# Mutating a minibinder against a Hydrogenimonas DUF4375 protein

A leucine, set among other nonpolar side chains and bordered by charged ones, lies at the center of a largely helical site on the target, the DUF4375 domain-containing protein from Hydrogenimonas. A 94-residue minibinder lays its helix across this site. All structures and binding effects described here come from computation rather than laboratory measurement.

Target sequence: MDLPRQTREIFERLSKGKFICQNSPDRVERRLFEICDQNIETLEAYFKPIGFELQYGAGYYYFSKELQESQVEAKLANILQLLDYIEIFYQYDEHFNVNWRGSPIDLAKAATDNIAIKERIEKINGVGGKDLFQKCEEIFKKMERDGFMALEDPYEKRYVVLTSYNYLVDFFKSVKEVNRYVSA

Starting binder: DEEEEEDDENGGYTIKKRITTPDGTLDMEVKDGKLRAWPFLRNLNGDEKSEFREYVLPPDMTKEQAKIFMMFVIIDFPLDQMEFQKEAREEAKR

In silico complex, binder last:
């Protein structure tokens, strides 16, 4: 088995529940993505016996693992919260997708000028912040903390949507596919 | 948001749940091996949509597993809302 030199670093990131994204602002992560892409079968064969399932989609890698039922509930509750945020982003910009760029101040300004956006932000459960701007900051920070956005420009506070967003898109497609099958 | 549960001596269970959002409501019931869902949706134009759904559950599904399945139905609700809002936006552009 001819493992890449970076296998340990890949493991350390993925085992913490993080994604490795093709479009990351971090040059180290982009290089790790290339290594994963060049060595998929070798890394799968190495990680599987030690209990880690290497999974991937369009532009991203992650570890899946078997969860207890209470852990599944928590994960789904988190996905529901993220979906509330995604609805806000779509209402703000219908072109929201991978490589979309935005900042908390721009979202807060748009919400000030658009009551529908403002009301959605204010009705979200579990978002911290005293005012509209702070709530927008918390929304962006949550997206970054969960691995779906990254701070690209710390001076302008500009975030970019990472390729790991395709994980959510793929998950939502699976939910709709199951419901369409049963309902049809 | 409301949730009620009831178990019987034969391993049967009933779960009732209501989700309320700014754009609508979702009522659900797990009973007699079925999950029933009554979504009510509203879009930006004030249009309303309600489509009853029924899912037949595997006979050996536990109550905890049924709760997890209910969460997938709950996730599908805002996805349907987003599509309904997208249709409203497309109508406004014409």
């Amino acid at each position: 088995m001819d493992l890449p030199r970076q296998t340990r670093e890949i493991f350390e990131r993925l085992s913490k529940g993080k994604f490795i994204c093709q479009n990351s602002p971090d040059r180290v992560e982009r290089r790790l993505f290339e290594i994963c892409d060049q060595n998929i079968e070798t890394l799968e064969a190495y990680f599987k016996p030690i209990g880690f399932e290497l999974q991937y989609g369009a532009g991203y890698y992650y570890f899946s693992k078997e969860l207890q039922e209470s852990q599944v509930e928590a994960k789904l509750a988190n996905i529901l919260q993220l979906l509330d945020y995604i609805e806000i982003f779509y209402q703000y910009d219908e072109h929201f997708n991978v490589n979309w760029r935005g900042s908390p101040i721009d979202l807060a300004k748009a919400a000030t000028d658009n009551i529908a956006i403002k009301e959605r932000i204010e009705k979200i459960n579990g978002v911290g912040g005293k005012d509209l701007f702070q709530k927008c900051e918390e929304i962006f920070k949550k997206m970054e903390r969960d691995g779906f956005m990254a701070l690209e420009d710390p001076y302008e506070k500009r975030y970019v949507v990472l390729t790991s967003y395709n994980y959510l898109v793929d998950f939502f497609k699976s939910v709709k596919e199951v419901n369409r099958y049963v309902s049809a | 948001d409301e949730e009620e549960e009831e178990d019987d001596e034969n391993g049967g269970y009933t779960i009732k749940k209501r989700i309320t959002t700014p754009d609508g409501t979702l009522d659900m019931e797990v009973k007699d091996g079925k999950l029933r869902a009554w979504p009510f949706l509203r879009n930006l134009n004030g249009d309303e949509k309600s489509e009853f759904r029924e899912y037949v559950l595997p006979p050996d599904m536990t109550k905890e597993q049924a709760k997890i399945f209910m969460m997938f139905v709950i996730i599908d609700f805002p996805l349907d809302q987003m599509e309904f809002q997208k249709e409203a936006r497309e109508e406004a552009k014409r």

Mutations are always in the binder. Each mutant is built on and compared with the reference, the best design so far.

## 1. Position 64

Glutamine stands in place of Glu64, a helix residue that grazes target Glu69 and Glu73. For this mutant, we expect stronger binding than the reference's, and it becomes the reference. Gln64 rests against target Glu69, and binder Phe69 gains contact with target Val182. Removing a negative charge beside two glutamates probably relieves repulsion.

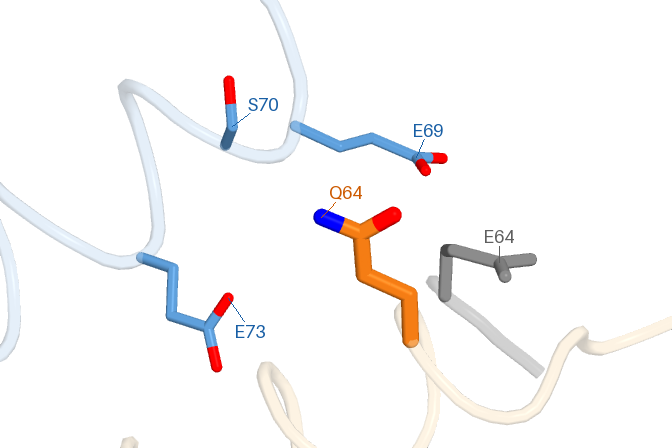
Glutamine (orange) in place of Glu64 (gray), with target Glu69, Ser70 and Glu73 (blue). Here and below, any dashes link polar atoms that lie close in one sampled model; the text follows the consensus of the predictions, so the two can differ.

## 2. Position 82

This mutant has tyrosine in place of Met82, which lies against target Glu87 and Tyr90. It is predicted to underperform the reference by far. No reliable bound arrangement emerges; a rigid ring may not fit where flexible methionine does.

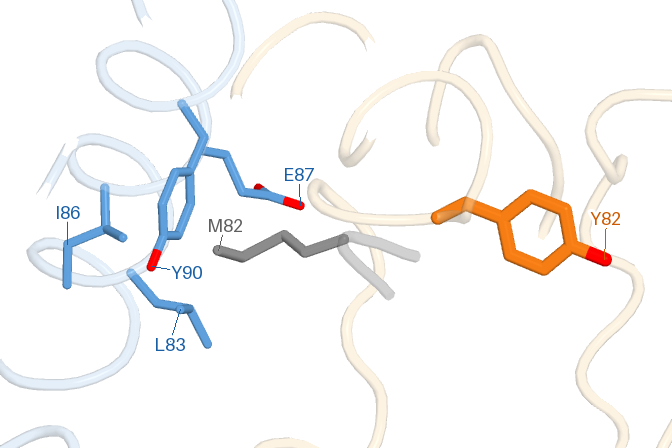
Tyrosine in place of Met82, overlaid on the reference pose, with target Glu87 and Tyr90.

## 3. Positions 69 and 79

The helix carries tyrosine in place of Phe69, which touches target Val182, and phenylalanine in place of Leu79, which touches target Leu83, Phe172 and Lys176. With these mutations, the target is expected to find the binder a much looser partner. The complex cannot be modelled confidently. Crowding at position 79 is plausible, but neither mutation is tested alone.

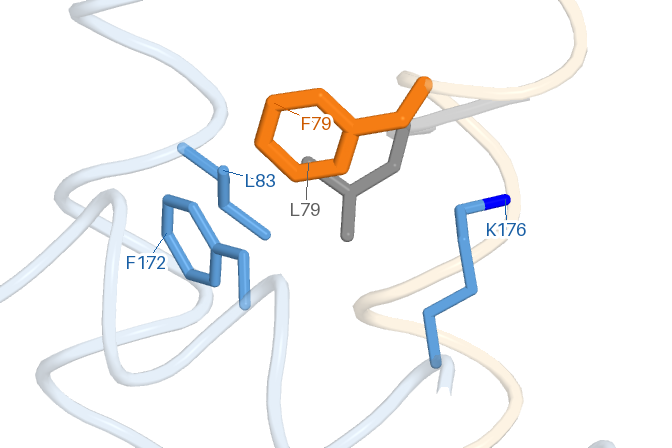
Phenylalanine in place of Leu79, with target Leu83, Phe172 and Lys176.

## 4. Positions 69 and 79

The same contacts are at stake with methionine in place of Phe69 and aspartate in place of Leu79. We expect binding far weaker than the reference's. No dependable pose results, perhaps because a carboxylate is costly to bury against the target's leucine and phenylalanine.

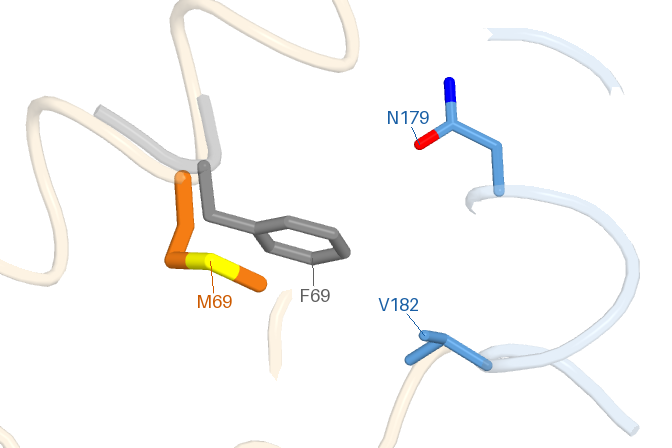
Methionine in place of Phe69, overlaid on the reference pose, with target Asn179 and Val182.

## 5. Positions 23, 82 and 89

Tyrosine in place of Asp23 alters a loop residue that pairs with target Arg120. It comes with threonine in place of Met82, against target Glu87 and Tyr90, and histidine in place of Arg89, which brushes target Glu94. This binder falls far short of the reference in predicted binding. Its placement is uncertain; losing the salt bridge or methionine's reach could contribute.

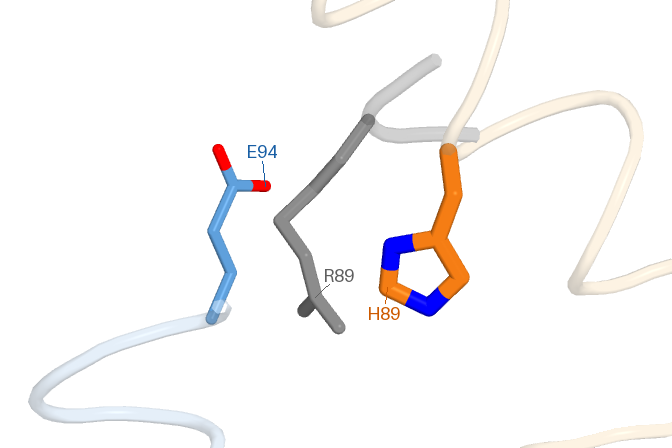
Histidine in place of Arg89, overlaid on the reference pose, with target Glu94.

## 6. Positions 55, 75 and 93

The mutations are tryptophan in place of Tyr55, threonine in place of Ile75 and arginine in place of Lys93. Tyr55, on a strand, meets target Asn179, Val182 and Ser183; Ile75 meets target Leu76, Leu80 and Phe172; Lys93 pairs with target Glu94. The target is predicted to hold this mutant much more loosely. No clear pose emerges, though polar threonine in a hydrophobic patch is one suspect.

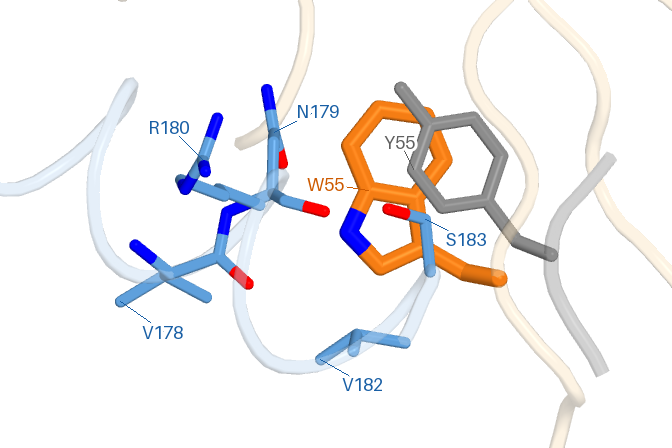
Tryptophan in place of Tyr55, overlaid on the reference pose, with target Asn179, Val182 and Ser183.

## 7. Positions 65, 68 and 75

Glutamate in place of Gln65, a hydrogen-bond partner of target Glu69, accompanies valine in place of Ile68, which contacts target Glu69, Val72 and Glu73, and tyrosine in place of Ile75, in the hydrophobic patch. Expected binding is far weaker than the reference's. Without a trustworthy pose, repulsion at position 65 and excess bulk at 75 remain conjectures.

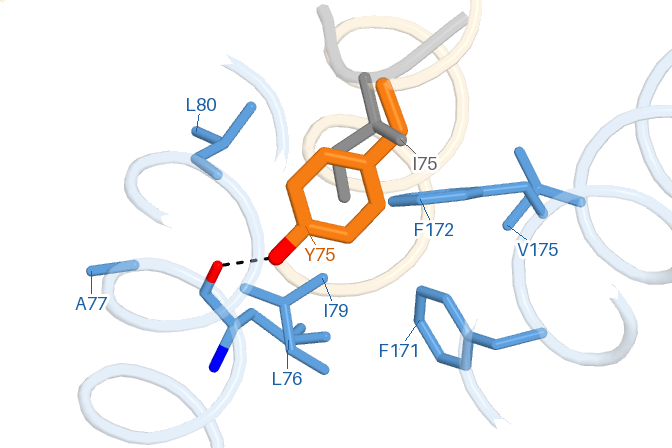
Tyrosine in place of Ile75, with target Leu76, Leu80 and Phe172.

## 8. Positions 75 and 80

Valine in place of Ile75 shortens the side chain facing target Leu76, Leu80 and Phe172, while glutamate in place of Asp80 lengthens one paired with target Lys176. This binder is computed to trail the reference by a wide margin and has no settled pose. Both mutations preserve chemical character, suggesting that length matters at one position or both.

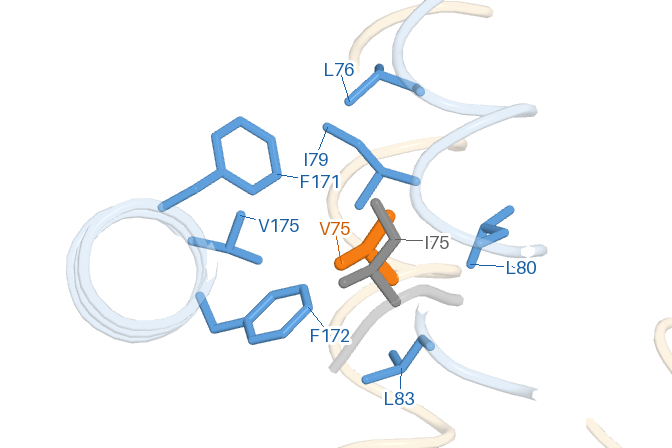
Valine in place of Ile75, with target Leu76, Leu80 and Phe172.

## 9. Positions 71 and 72

Leucine stands in place of Met71, which touches target Glu73, Leu76 and Ala77, and tyrosine in place of Phe72, which touches target Leu76, Phe171 and Val175. The target is expected to find this mutant a tighter partner, and both mutations are carried forward.

Leu71 keeps the contacts with target Glu73 and Leu76. Tyr72 retains the ring's neighbors and a backbone hydrogen bond to target Asn179, which binder Tyr55 no longer touches. The contacts do not explain the gain, and neither mutation can be credited alone.

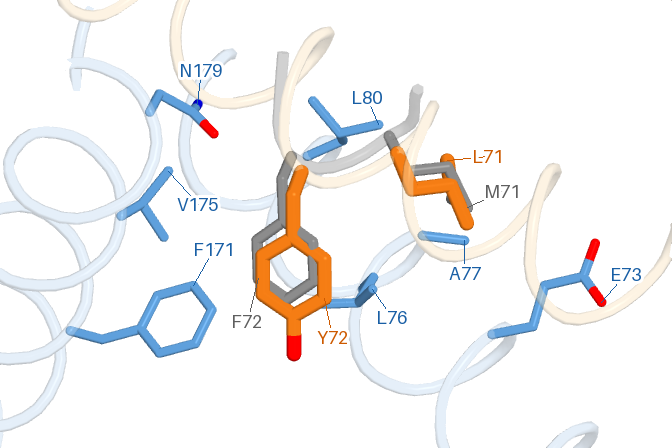
Leucine in place of Met71 and tyrosine in place of Phe72, with target Glu73, Leu76, Phe171 and Val175.

## 10. Positions 53, 55 and 74

This mutant has alanine in place of Arg53, a strand residue without steady target contact; phenylalanine in place of Tyr55, against target Val182 and Ser183; and alanine in place of Ile74, against target Leu80. We expect binding on par with the reference, which is retained.

Phe55 moves to target Tyr181, and Ala74 only skims Leu80. Binder Ile19 and Pro22 reach target Leu80 and Lys123, respectively, while binder Glu3 nears the like-charged target Glu73. Gains and losses may cancel.

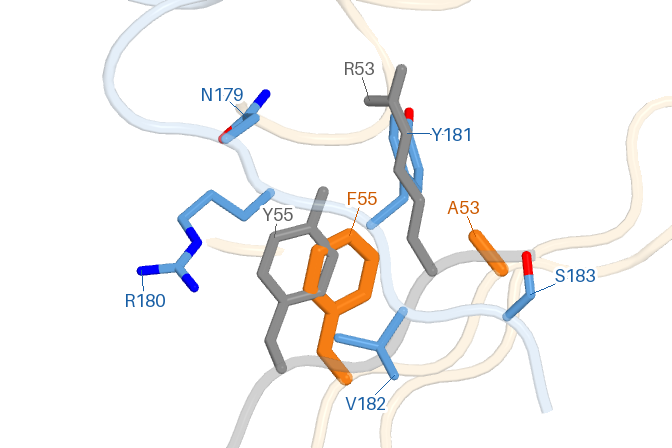
Phenylalanine in place of Tyr55 and alanine in place of Arg53, with target Asn179 through Ser183.

## 11. Positions 68 and 74

Arginine in place of Ile68, beside target Glu69, Val72 and Glu73, comes with leucine in place of Ile74, beside target Leu80. This binder is predicted to underperform the reference.

Arg68 keeps target Val72 and forms a salt bridge with target Glu69, but binder Gln65 loses its hydrogen bond there. Leu74 still meets target Leu80, and binder Pro22 and Met82 gain target Lys123 and Ile86, respectively. The new charge pair may not repay the interactions it displaces.

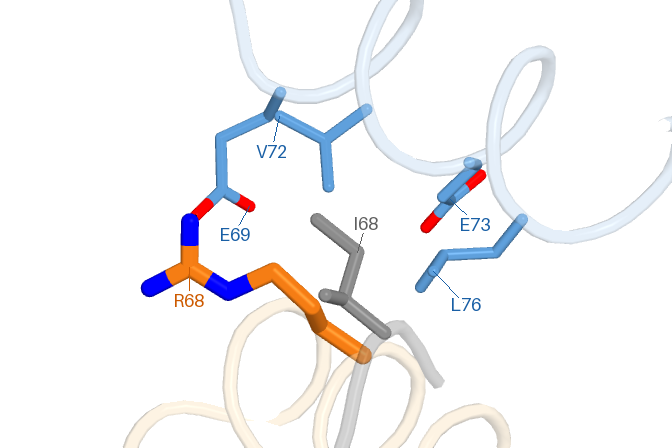
Arginine in place of Ile68, with target Glu69, Val72 and Glu73.

## 12. Positions 73 and 76

Histidine stands in place of Val73, which grazes target Asn179, and tryptophan in place of Asp76, which touches that asparagine and pairs with target Lys176. The modelled result is a much looser partner for the target, with no reliable pose. Trading a salt bridge for a bulky ring may be responsible.

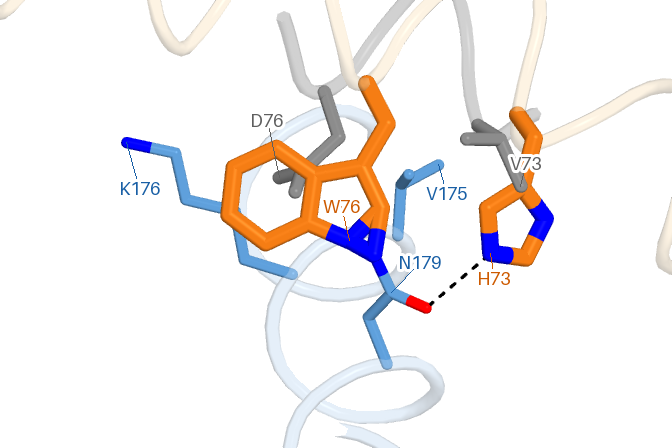
Tryptophan in place of Asp76 and histidine in place of Val73, with target Val175, Lys176 and Asn179.

## 13. Positions 68, 79 and 80

The mutations are proline in place of Ile68, against target Glu69, Val72 and Glu73; glutamate in place of Leu79, against target Phe172 and Lys176; and asparagine in place of Asp80, paired with that lysine. We expect far weaker binding than the reference's. The pose is unresolved, but proline can disrupt a helix, and the other mutations remove nonpolar surface and a charge pair.

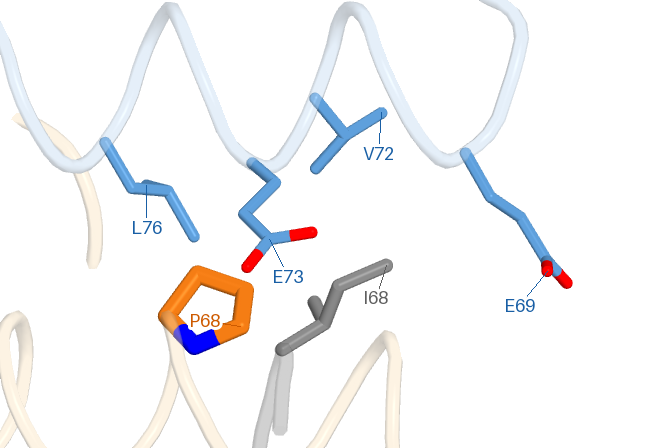
Proline in place of Ile68, overlaid on the reference pose, with target Glu69, Val72 and Glu73.

## 14. Position 85

Asparagine stands in place of Gln85, a helix residue with no lasting target contact. This binder is predicted to lag far behind the reference. Asn85 hydrogen-bonds to target Glu87, but the pose shifts and binder Gln65 loses its bond to target Glu69. The shorter amide may gain its contact at the expense of the wider fit.

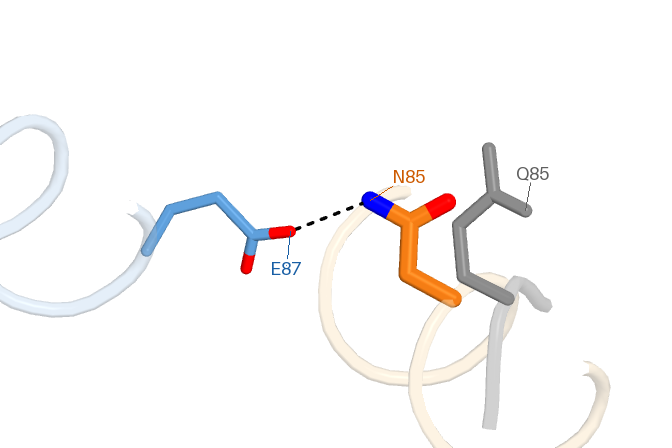
Asparagine in place of Gln85, with target Glu87.

## 15. Positions 72, 74 and 80

Histidine in place of Tyr72 changes the ring facing target Leu76, Phe171 and Val175. Alongside are lysine in place of Ile74, against target Leu80, and histidine in place of Asp80, paired with target Lys176. The target is expected to grip this mutant far less tightly. No convincing pose appears; added polarity in the nonpolar patch and the missing salt bridge are possible causes.

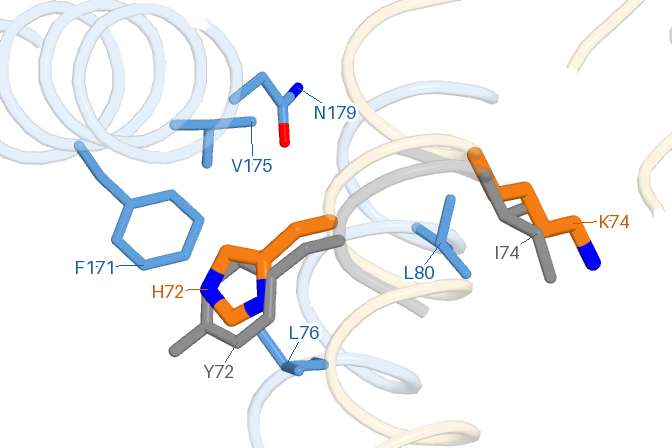
Histidine in place of Tyr72 and lysine in place of Ile74, with target Leu76, Leu80, Phe171 and Val175.

## 16. Positions 75 and 93

This mutant has histidine in place of Ile75, which rests on target Leu76 and Leu80, and tyrosine in place of Lys93, which pairs with target Glu94. We expect much weaker binding than the reference's, and the pose is uncertain. Every replacement of Ile75 accompanies a large loss, suggesting a close fit, although none is tested alone.

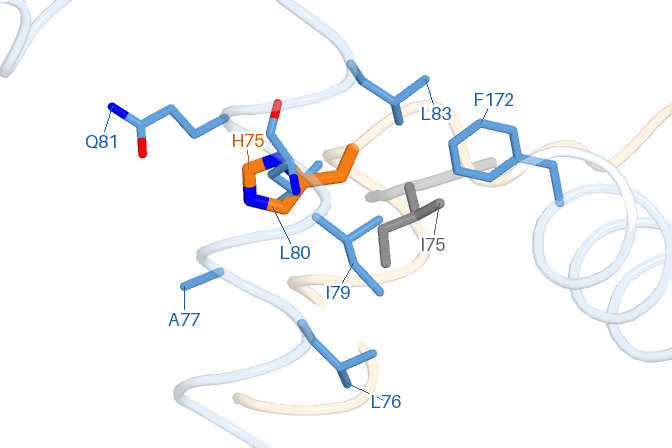
Histidine in place of Ile75, overlaid on the reference pose, with target Leu76, Leu80 and Phe172.

## 17. Position 56

Isoleucine stands in place of Val56, a strand residue lacking steady target contact. This binder roughly matches the reference in predicted binding and is not carried forward. Ile56 also makes no lasting contact, which probably explains the indifference.

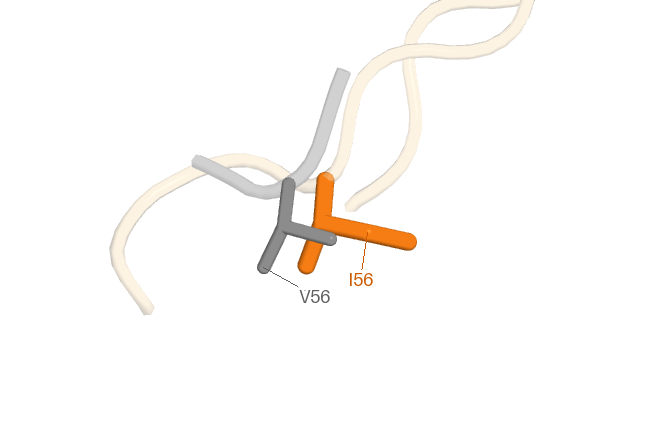
Isoleucine in place of Val56, with no target residue near enough to draw.

## 18. Positions 69, 74 and 78

The helix carries glutamate in place of Phe69, against target Val182; leucine in place of Ile74, against target Leu80; and lysine in place of Pro78, which brushes target Leu83. The target is predicted to find this mutant a far tighter partner, and it becomes the reference.

Binder Glu69 forms a salt bridge with target Arg180, and Leu74 stays on target Leu80. Lys78 lies along target Leu80 and Leu83 and pairs with target Asp84, while binder Tyr72 loses its backbone bond to target Asn179. Lysine's nonpolar stem and charged tip seem suited to this edge of the patch, and removing proline may steady the helix. The individual contributions are not separated.

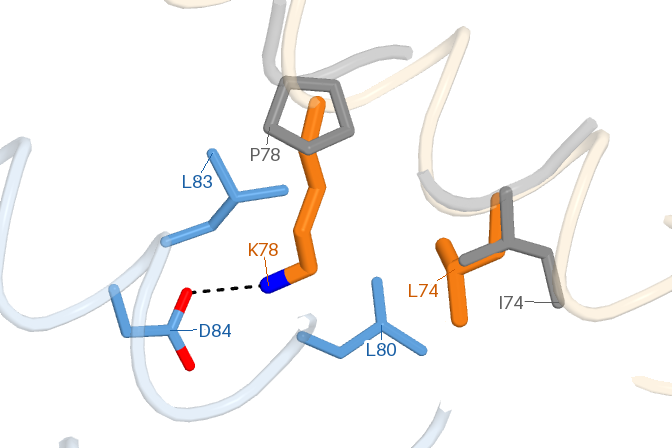
Lysine in place of Pro78 and leucine in place of Ile74, with target Leu80, Leu83 and Asp84.

## What the target favors

Mutant 18 is the best design overall, with far better predicted binding than the start and a confidently modelled interface. Its new residues are Gln64, Glu69, Leu71, Tyr72, Leu74 and Lys78.

Final binder: DEEEEEDDENGGYTIKKRITTPDGTLDMEVKDGKLRAWPFLRNLNGDEKSEFREYVLPPDMTKQQAKIEMLYVLIDFKLDQMEFQKEAREEAKR

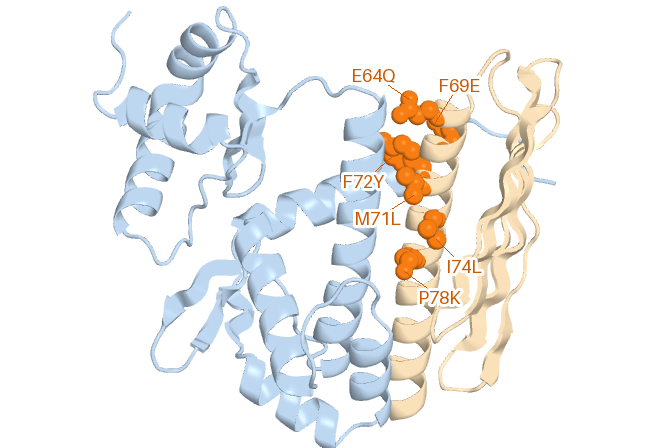
The final complex, with the target pale blue, the binder pale orange and side chains that differ from the start as orange spheres.

The predictions favor a helix with a closely fitted nonpolar face: isoleucine at binder positions 68 and 75, leucine at 71 and 79, and an aromatic ring at 72. These cover target Val72, Leu76, Leu80, Phe172 and Val175. Position 74 appears to accept several aliphatic side chains, while 82 favors methionine over tyrosine.

Around that face, the favored design complements the target's charges. Neutral glutamines at binder positions 64 and 65 meet target Glu69. Binder Asp23 pairs with target Arg120, binder Glu69 with target Arg180, and binder Asp76 and Asp80 with target Lys176. Binder Lys78, Arg89 and Lys93 meet target Asp84, Glu87 and Glu94, respectively.

Although much of the evidence comes from combined mutations, the predictions argue against polar or resized side chains at binder positions 75 and 79, arginine or proline at 68, replacing the aspartates at 76 and 80, and shortening Gln85 to asparagine.